A phenylalanine on a surface loop, directly after an arginine, was the landmark of this site on an Actinomycetes protein of the HhH-GPD superfamily of base excision DNA repair enzymes.

The target sequence was: MAIHITGDETADQVLTDSPFALLVGMMLDQQYPMEHAFRGPAKVLERFGTLEPATIAAADPEEFAGMCATPPAIHRFPGSMAARLQELARIVTDEYDGHAERVWLEAADGKDLLKRMMALPGFGKQKAQIFVALLAKQLDVRPDGWDAVVGDYSLEGHRSVADVVDGASLQKVRDFKKQKKAAAKEQAAT

The starting design was a 63-residue minibinder: QDYYYRNPTYVEMDELYMEAQATKPDDPEVQKFLKDFLDSLEDLDEEDIKRKVAELKRLLGLQ

Predicted starting complex, target first:
Amino acid sequence: MAIHITGDETADQVLTDSPFALLVGMMLDQQYPMEHAFRGPAKVLERFGTLEPATIAAADPEEFAGMCATPPAIHRFPGSMAARLQELARIVTDEYDGHAERVWLEAADGKDLLKRMMALPGFGKQKAQIFVALLAKQLDVRPDGWDAVVGDYSLEGHRSVADVVDGASLQKVRDFKKQKKAAAKEQAAT
Amino acid sequence: QDYYYRNPTYVEMDELYMEAQATKPDDPEVQKFLKDFLDSLEDLDEEDIKRKVAELKRLLGLQ
């Protein structure tokens, strides 16, 4: 099952081929446009030479941060995100034997999957719910009750990156996210 | 499109983050701050980040 999020064939192929790349792209999708966040794993692969979690976790932190910050950087906060990326890599190495897909393939049901996702650095409830929906909608990974734990992200529409399959759907999701942010800001001001 | 934007507040926060990791890796208060910063980042505007910069400077003994 092929990923089509970034508008860049090479970056999408890296996401398709590497479960760890998919996690990293989702982790980087904060305070940064989602299509650019999901291009980050391909940048790491090109510059560092591997996406092997054990190798990333063992890298010198200053050297890894410098590589992530090399223009075009992987994120708006590349040093901070490099550190989080190495933490994610360490967890995948230590708890999942270096196989990021085990996070979701070994989950007993949707509740367990959501719990496993929320244990990862940078995966708050909303991000974890979106990733569970991405796995179900785009990779056909559907543990029992997955749709019950992700709220509206299970619904058809253009609500999150889980619904991005081309340039048109990407733009619709960006518009939805912008509208949702504006609505939340207005409510907080009352 | 990429990280070469020149917003000095975001650059300063990122540099302080890296300095805190390098100099205080075992300080539980600093490490909690860094974790909380990244966990909340999606909800922070620039004024929020300015406040985070000021607080991290205090934690590191900088002014």

All structures and binding effects described here came from computation, not from measurement.

The target's Phe77 was surrounded by the binder's Tyr10, Met13, Asp14, Phe37, Leu41 and Ile49. Beside it, a target helix presented Gly79, Ser80 and Arg84, while another loop offered Gln30 and Gln31. Each mutant was made from, and compared with, the best design so far, called the reference.

The first mutant combined L38I in the binder's second helix with L44I in the following loop, and predicted binding was greatly reduced. Leu38 had rested against the target's Ser80 and Arg84, with a backbone hydrogen bond to Arg84, and the backbone of Leu44 had bonded to Gln31. The mutant had no reliable pose. Isoleucine branches closer to the backbone than leucine, which may have disturbed either position.

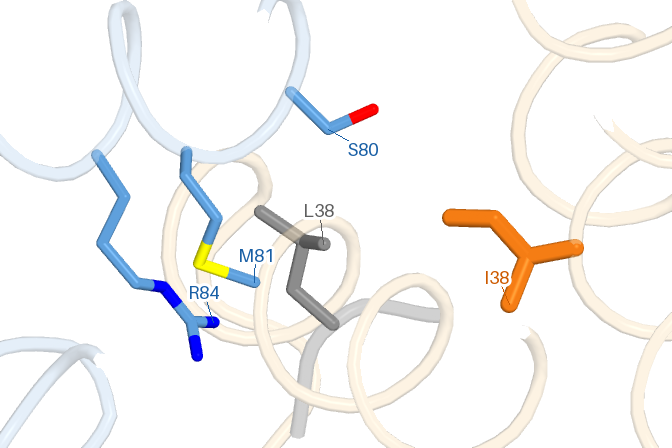
L38I beside the target's Ser80, Met81 and Arg84, with the old side chain gray, the new one orange and target residues blue. Each close-up shows one of several predicted models, with close polar atoms joined by dashes; only those that persist from model to model count as bonds in the text.

With Y17F in the first helix, predicted affinity rose. Tyr17 had lain against the target's Ser80, and Phe17 kept that contact while also reaching Ala83. Removing the hydroxyl probably let the ring settle against alanine's nonpolar methyl group. This mutant became the reference.

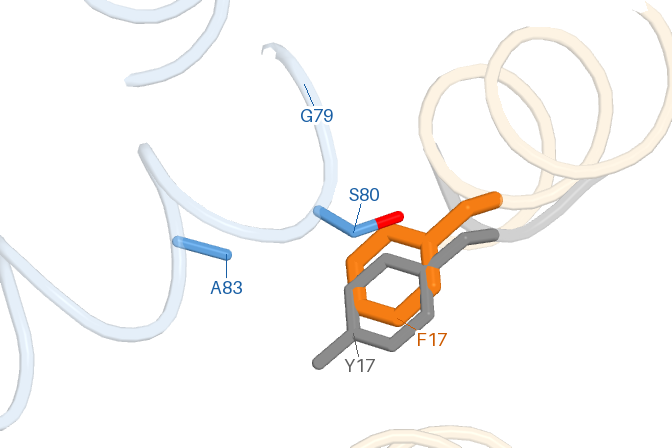
Y17F with the target's Gly79, Ser80 and Ala83.

Y10Q and D14H, both in the first helix, together ranked far lower. Tyr10 had covered the target's Arg76 and Phe77. Asp14 had nestled against Phe77, Pro78 and Gly79, hydrogen-bonding to the backbone of Gly79 and Ser80 and to the Ser80 side chain. No dependable binding arrangement emerged, and the loss could not be divided between the swaps.

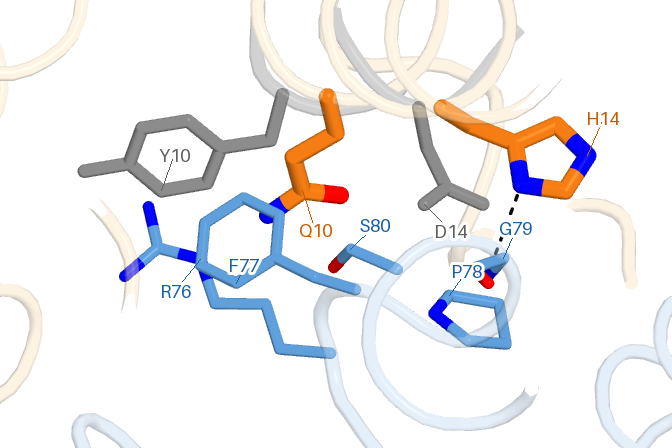
Y10Q and D14H with the target's Arg76 through Ser80.

The single swap Y10N was predicted to bind more weakly. Asn10 still touched the target's Phe77 and formed a hydrogen bond to Arg76, but the binder shifted, losing contact with Pro78 and Ala83 while gaining it with Gln30. A small amide apparently could not replace the broad face that an aromatic ring offers to arginine and phenylalanine.

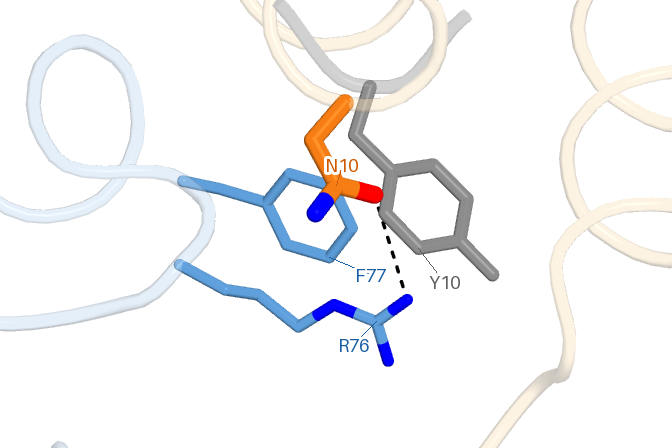
Y10N with the target's Arg76 and Phe77.

L38W sent computed binding sharply down. Like the leucine, Trp38 lay against the target's Ser80 and Arg84, and it added Met81, while its backbone hydrogen bond moved from Arg84 to Gln30. However, the salt bridge from the binder's Asp39 to Arg84 disappeared, as did the contact of Phe17 with Ala83. The bulky indole seemed to make room for itself at its neighbours' expense.

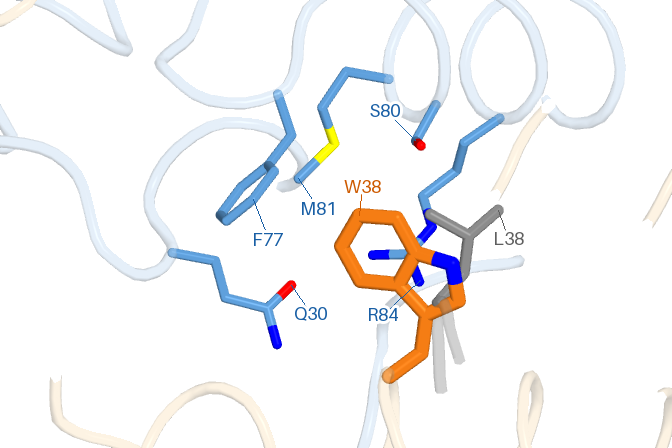
L38W with the target's Gln30, Phe77, Ser80, Met81 and Arg84.

For I49A, in the third helix, predicted affinity fell steeply. Ile49 had been part of the nonpolar lining around the target's Phe77, and with alanine there the binder could not be placed with confidence. Cutting the side chain back to a methyl probably left a gap beside the ring, and may also have loosened the binder's own core.

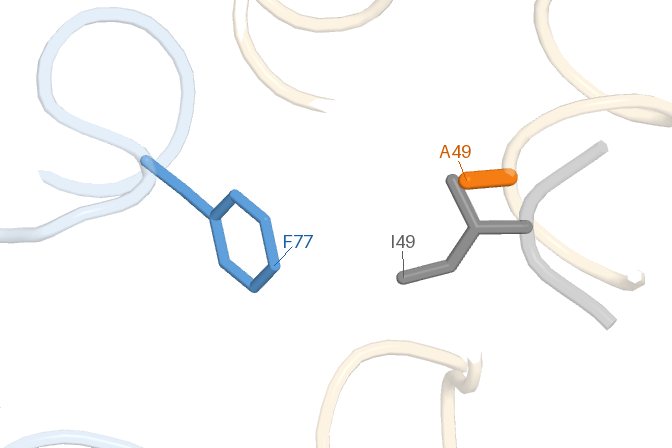
I49A with the target's Phe77.

Predicted binding was strongly reduced by D39Q in the second helix. Asp39 had formed a salt bridge with the target's Arg84, whereas Gln39 made no lasting contact, and the binder's Phe17 also slipped off Ala83. Glutamine can form hydrogen bonds but is neutral, so the result suggested that the negative charge mattered here.

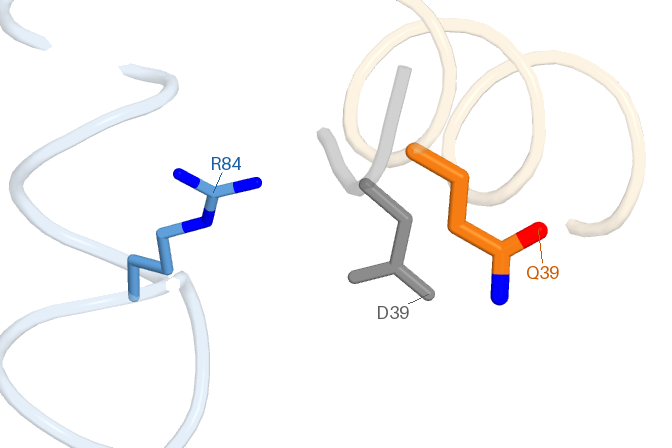
D39Q with the target's Arg84.

The D14T mutant ranked far below the reference. Asp14 had sat where the target's Gly79 and Ser80 begin a helix, and the threonine version gave no trustworthy pose. The start of a helix exposes backbone NH groups and carries a partial positive charge, which suits a carboxylate. Threonine, like the histidine tried earlier, lacks that charged group and probably could not cap the helix as well.

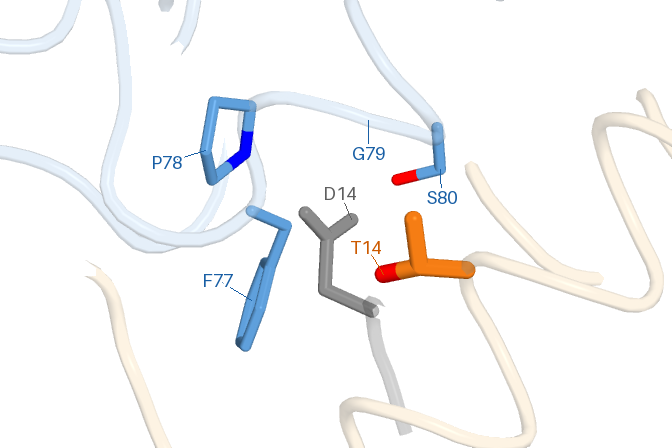
D14T with the target's Phe77, Pro78, Gly79 and Ser80.

With L41N in the second helix, the design was predicted to bind much more weakly. Leu41 had leaned on the target's Gln31 and Phe77, and its backbone had bonded to Gln31. In a shifted pose, Asn41 instead hydrogen-bonded to Gln30 and Gln126, and the binder's Leu44 lost its backbone bond to Gln31. The new polar contacts seemed a poor exchange for nonpolar cover of Phe77.

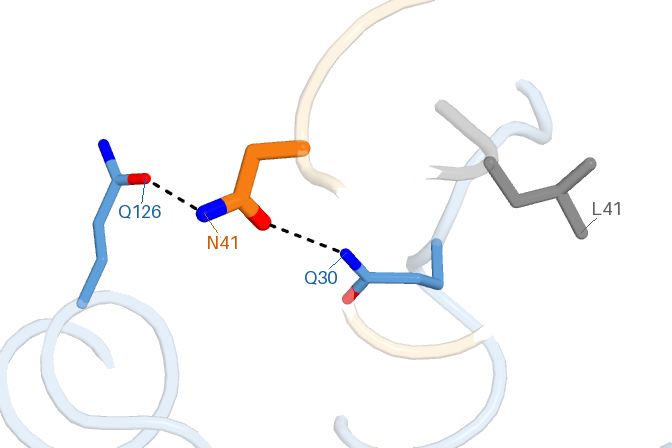
L41N with the target's Gln30 and Gln126.

Y4F, in the loop near the binder's N-terminus, left predicted binding essentially unchanged. Tyr4 had no persistent target contact at this stage, while Phe4 lay against the target's Arg76. That peripheral contact brought no clear gain, and the swap was not kept.

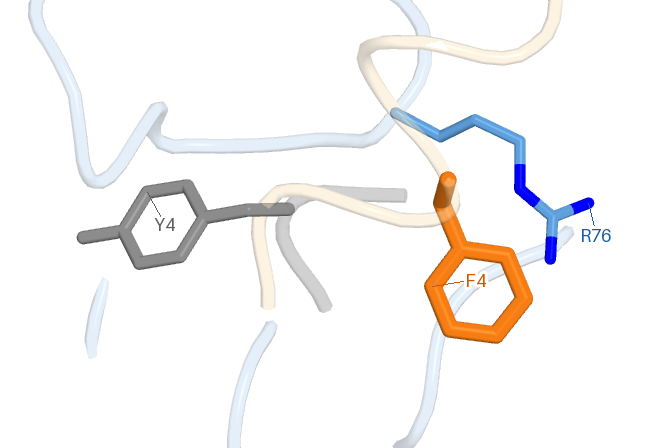
Y4F with the target's Arg76.

When Y5H in the same loop was paired with A22K in the first helix, computed binding went up. Position 5 made no regular contact with either side chain. Ala22 had made none either, but the longer, positively charged Lys22 reached the target's Glu62 and formed a salt bridge. That was a plausible source of the gain, although neither swap was tested alone. Both were carried into the new reference.

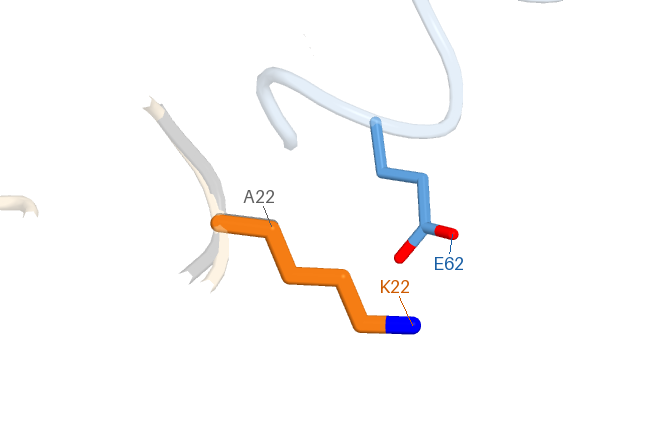
A22K with the target's Glu62.

R6F in the N-terminal loop, combined with L41G, caused a large fall in predicted affinity. Arg6 had not engaged the target consistently, whereas Leu41 had contacted Gln31 and Phe77, and no convincing pose was found for the mutant. Glycine removes the side chain and tends to destabilise helices, so L41G was the likelier cause, in keeping with L41N. A contribution from R6F could not be excluded.

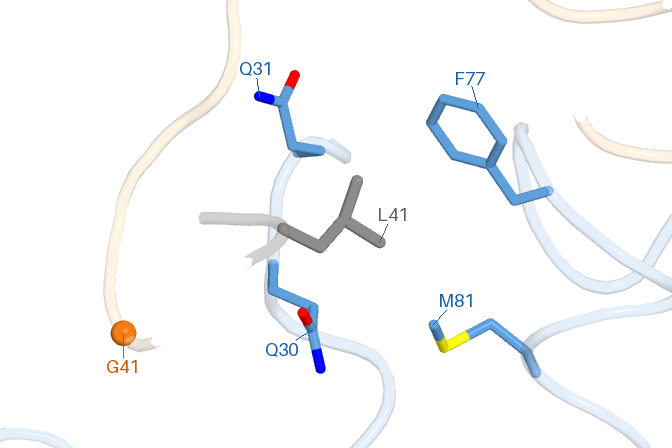
L41G with the target's Gln30, Gln31, Phe77 and Met81.

The loop swap L44E ranked much lower. Leu44 had bonded to the target's Gln31 through its backbone. Glu44 touched and hydrogen-bonded to Gln31, and its backbone bonded to Arg76, but the binder moved and its contacts with Pro78, Ala83 and Glu62 suffered. Leucine may have helped hold this loop in shape, although the contacts alone did not explain so large a loss.

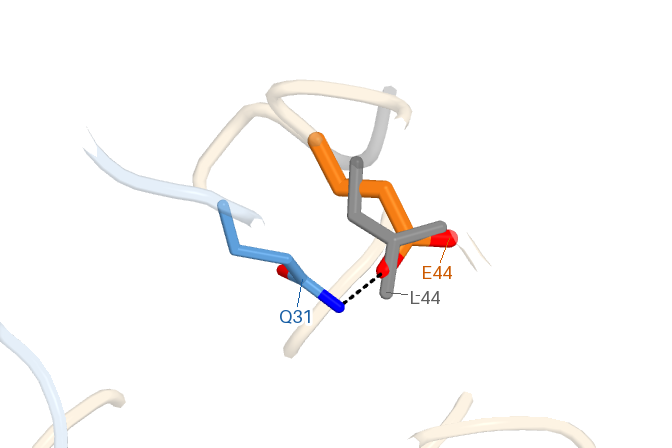
L44E with the target's Gln31.

Predicted binding was improved by M18R in the first helix. Met18 had touched only the target's Gly79. Arg18 retained that contact, extended along Ala65 and formed a salt bridge with Glu62, displacing the binder's Lys22 as its partner. The binder's Glu42 also lost a hydrogen bond to the Gln31 backbone. Arginine probably paid for these losses by combining a long stem for packing with a positive tip for the glutamate. This mutant became the reference.

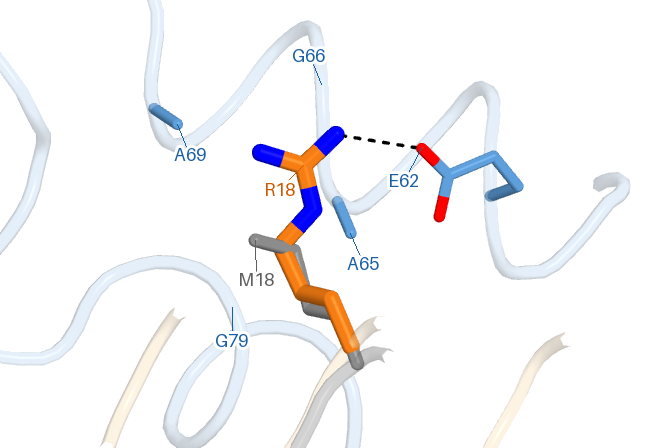
M18R with the target's Glu62, Ala65, Gly66, Ala69 and Gly79.

Computed binding went down for F17M together with L38Q. Met17 touched the target's Phe77 instead of Ser80 and Ala83, while Gln38 left Ser80, lay against Arg84 and Gly122, and bonded to Gln30 through its backbone. The binder shifted and the salt bridge from its Asp39 to Arg84 was lost. Both swaps removed packing from Ser80, so either could have been responsible.

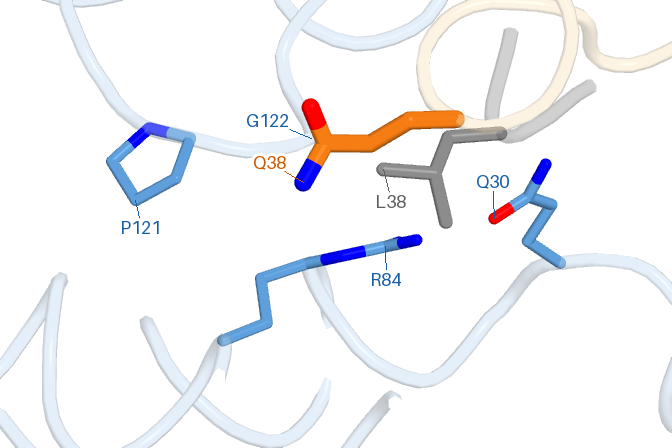
L38Q with the target's Gln30, Arg84, Pro121 and Gly122.

The A20G mutant, altered in the first helix, was predicted to bind far more weakly. Neither alanine nor glycine made a stable target contact here, yet the pose changed. The binder's Tyr4, Phe17 and Arg18 came away from Pro33, Ala83 and Ala65 respectively, although Lys22 regained its salt bridge with Glu62. The effect was presumably indirect, with flexible glycine weakening the helix that presented several interface side chains.

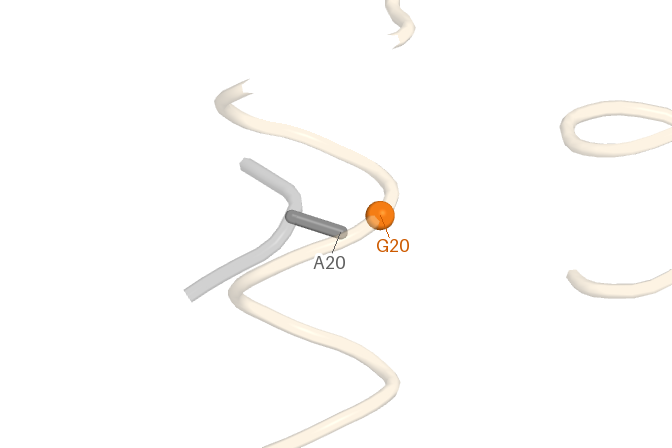
A20G, with no target residue close enough to be drawn.

The best design overall was the M18R mutant, which also carried Y5H, Y17F and A22K. It ranked far higher than the start and had a confidently modelled interface. At its edge, the binder's Asp2 formed salt bridges with the target's Arg39 and Lys43, and Tyr4 rested on Tyr32 and Pro33.

Its sequence was: QDYYHRNPTYVEMDELFREAQKTKPDDPEVQKFLKDFLDSLEDLDEEDIKRKVAELKRLLGLQ

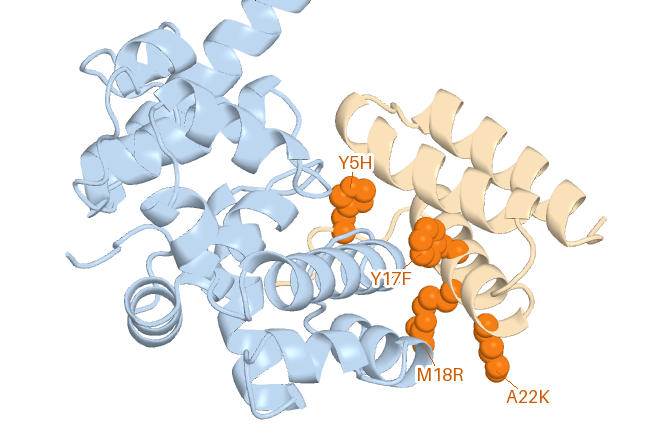
The whole final complex, with the target pale blue, the binder pale orange and the side chains that differ from the start as orange spheres.

Taken together, the predictions favored a binder that enclosed the target's Phe77 with substantial hydrophobic side chains: an aromatic ring at binder position 10, leucine at 41 and isoleucine at 49, alongside the untested Phe37. They favored aspartate at 14 to cap the target helix at Gly79 and Ser80, and phenylalanine at 17 to cover Ser80 and Ala83. On either flank they favored complementary charge, with aspartate at 39 facing Arg84 and arginine at 18 reaching Glu62. Leucine remained the preferred residue at 38, against Ser80 and Arg84, and at 44, where the backbone met Gln31.

The predictions argued against shrinking the side chains around Phe77 or making them polar, removing the charge from either of those aspartates, crowding position 38 with tryptophan, and putting glycine into the binder's helices. New hydrogen bonds did not compensate when the binder slid away from its established packing. The swaps predicted to help left the residues around Phe77 in place and extended the first helix's reach toward Ala83 and Glu62.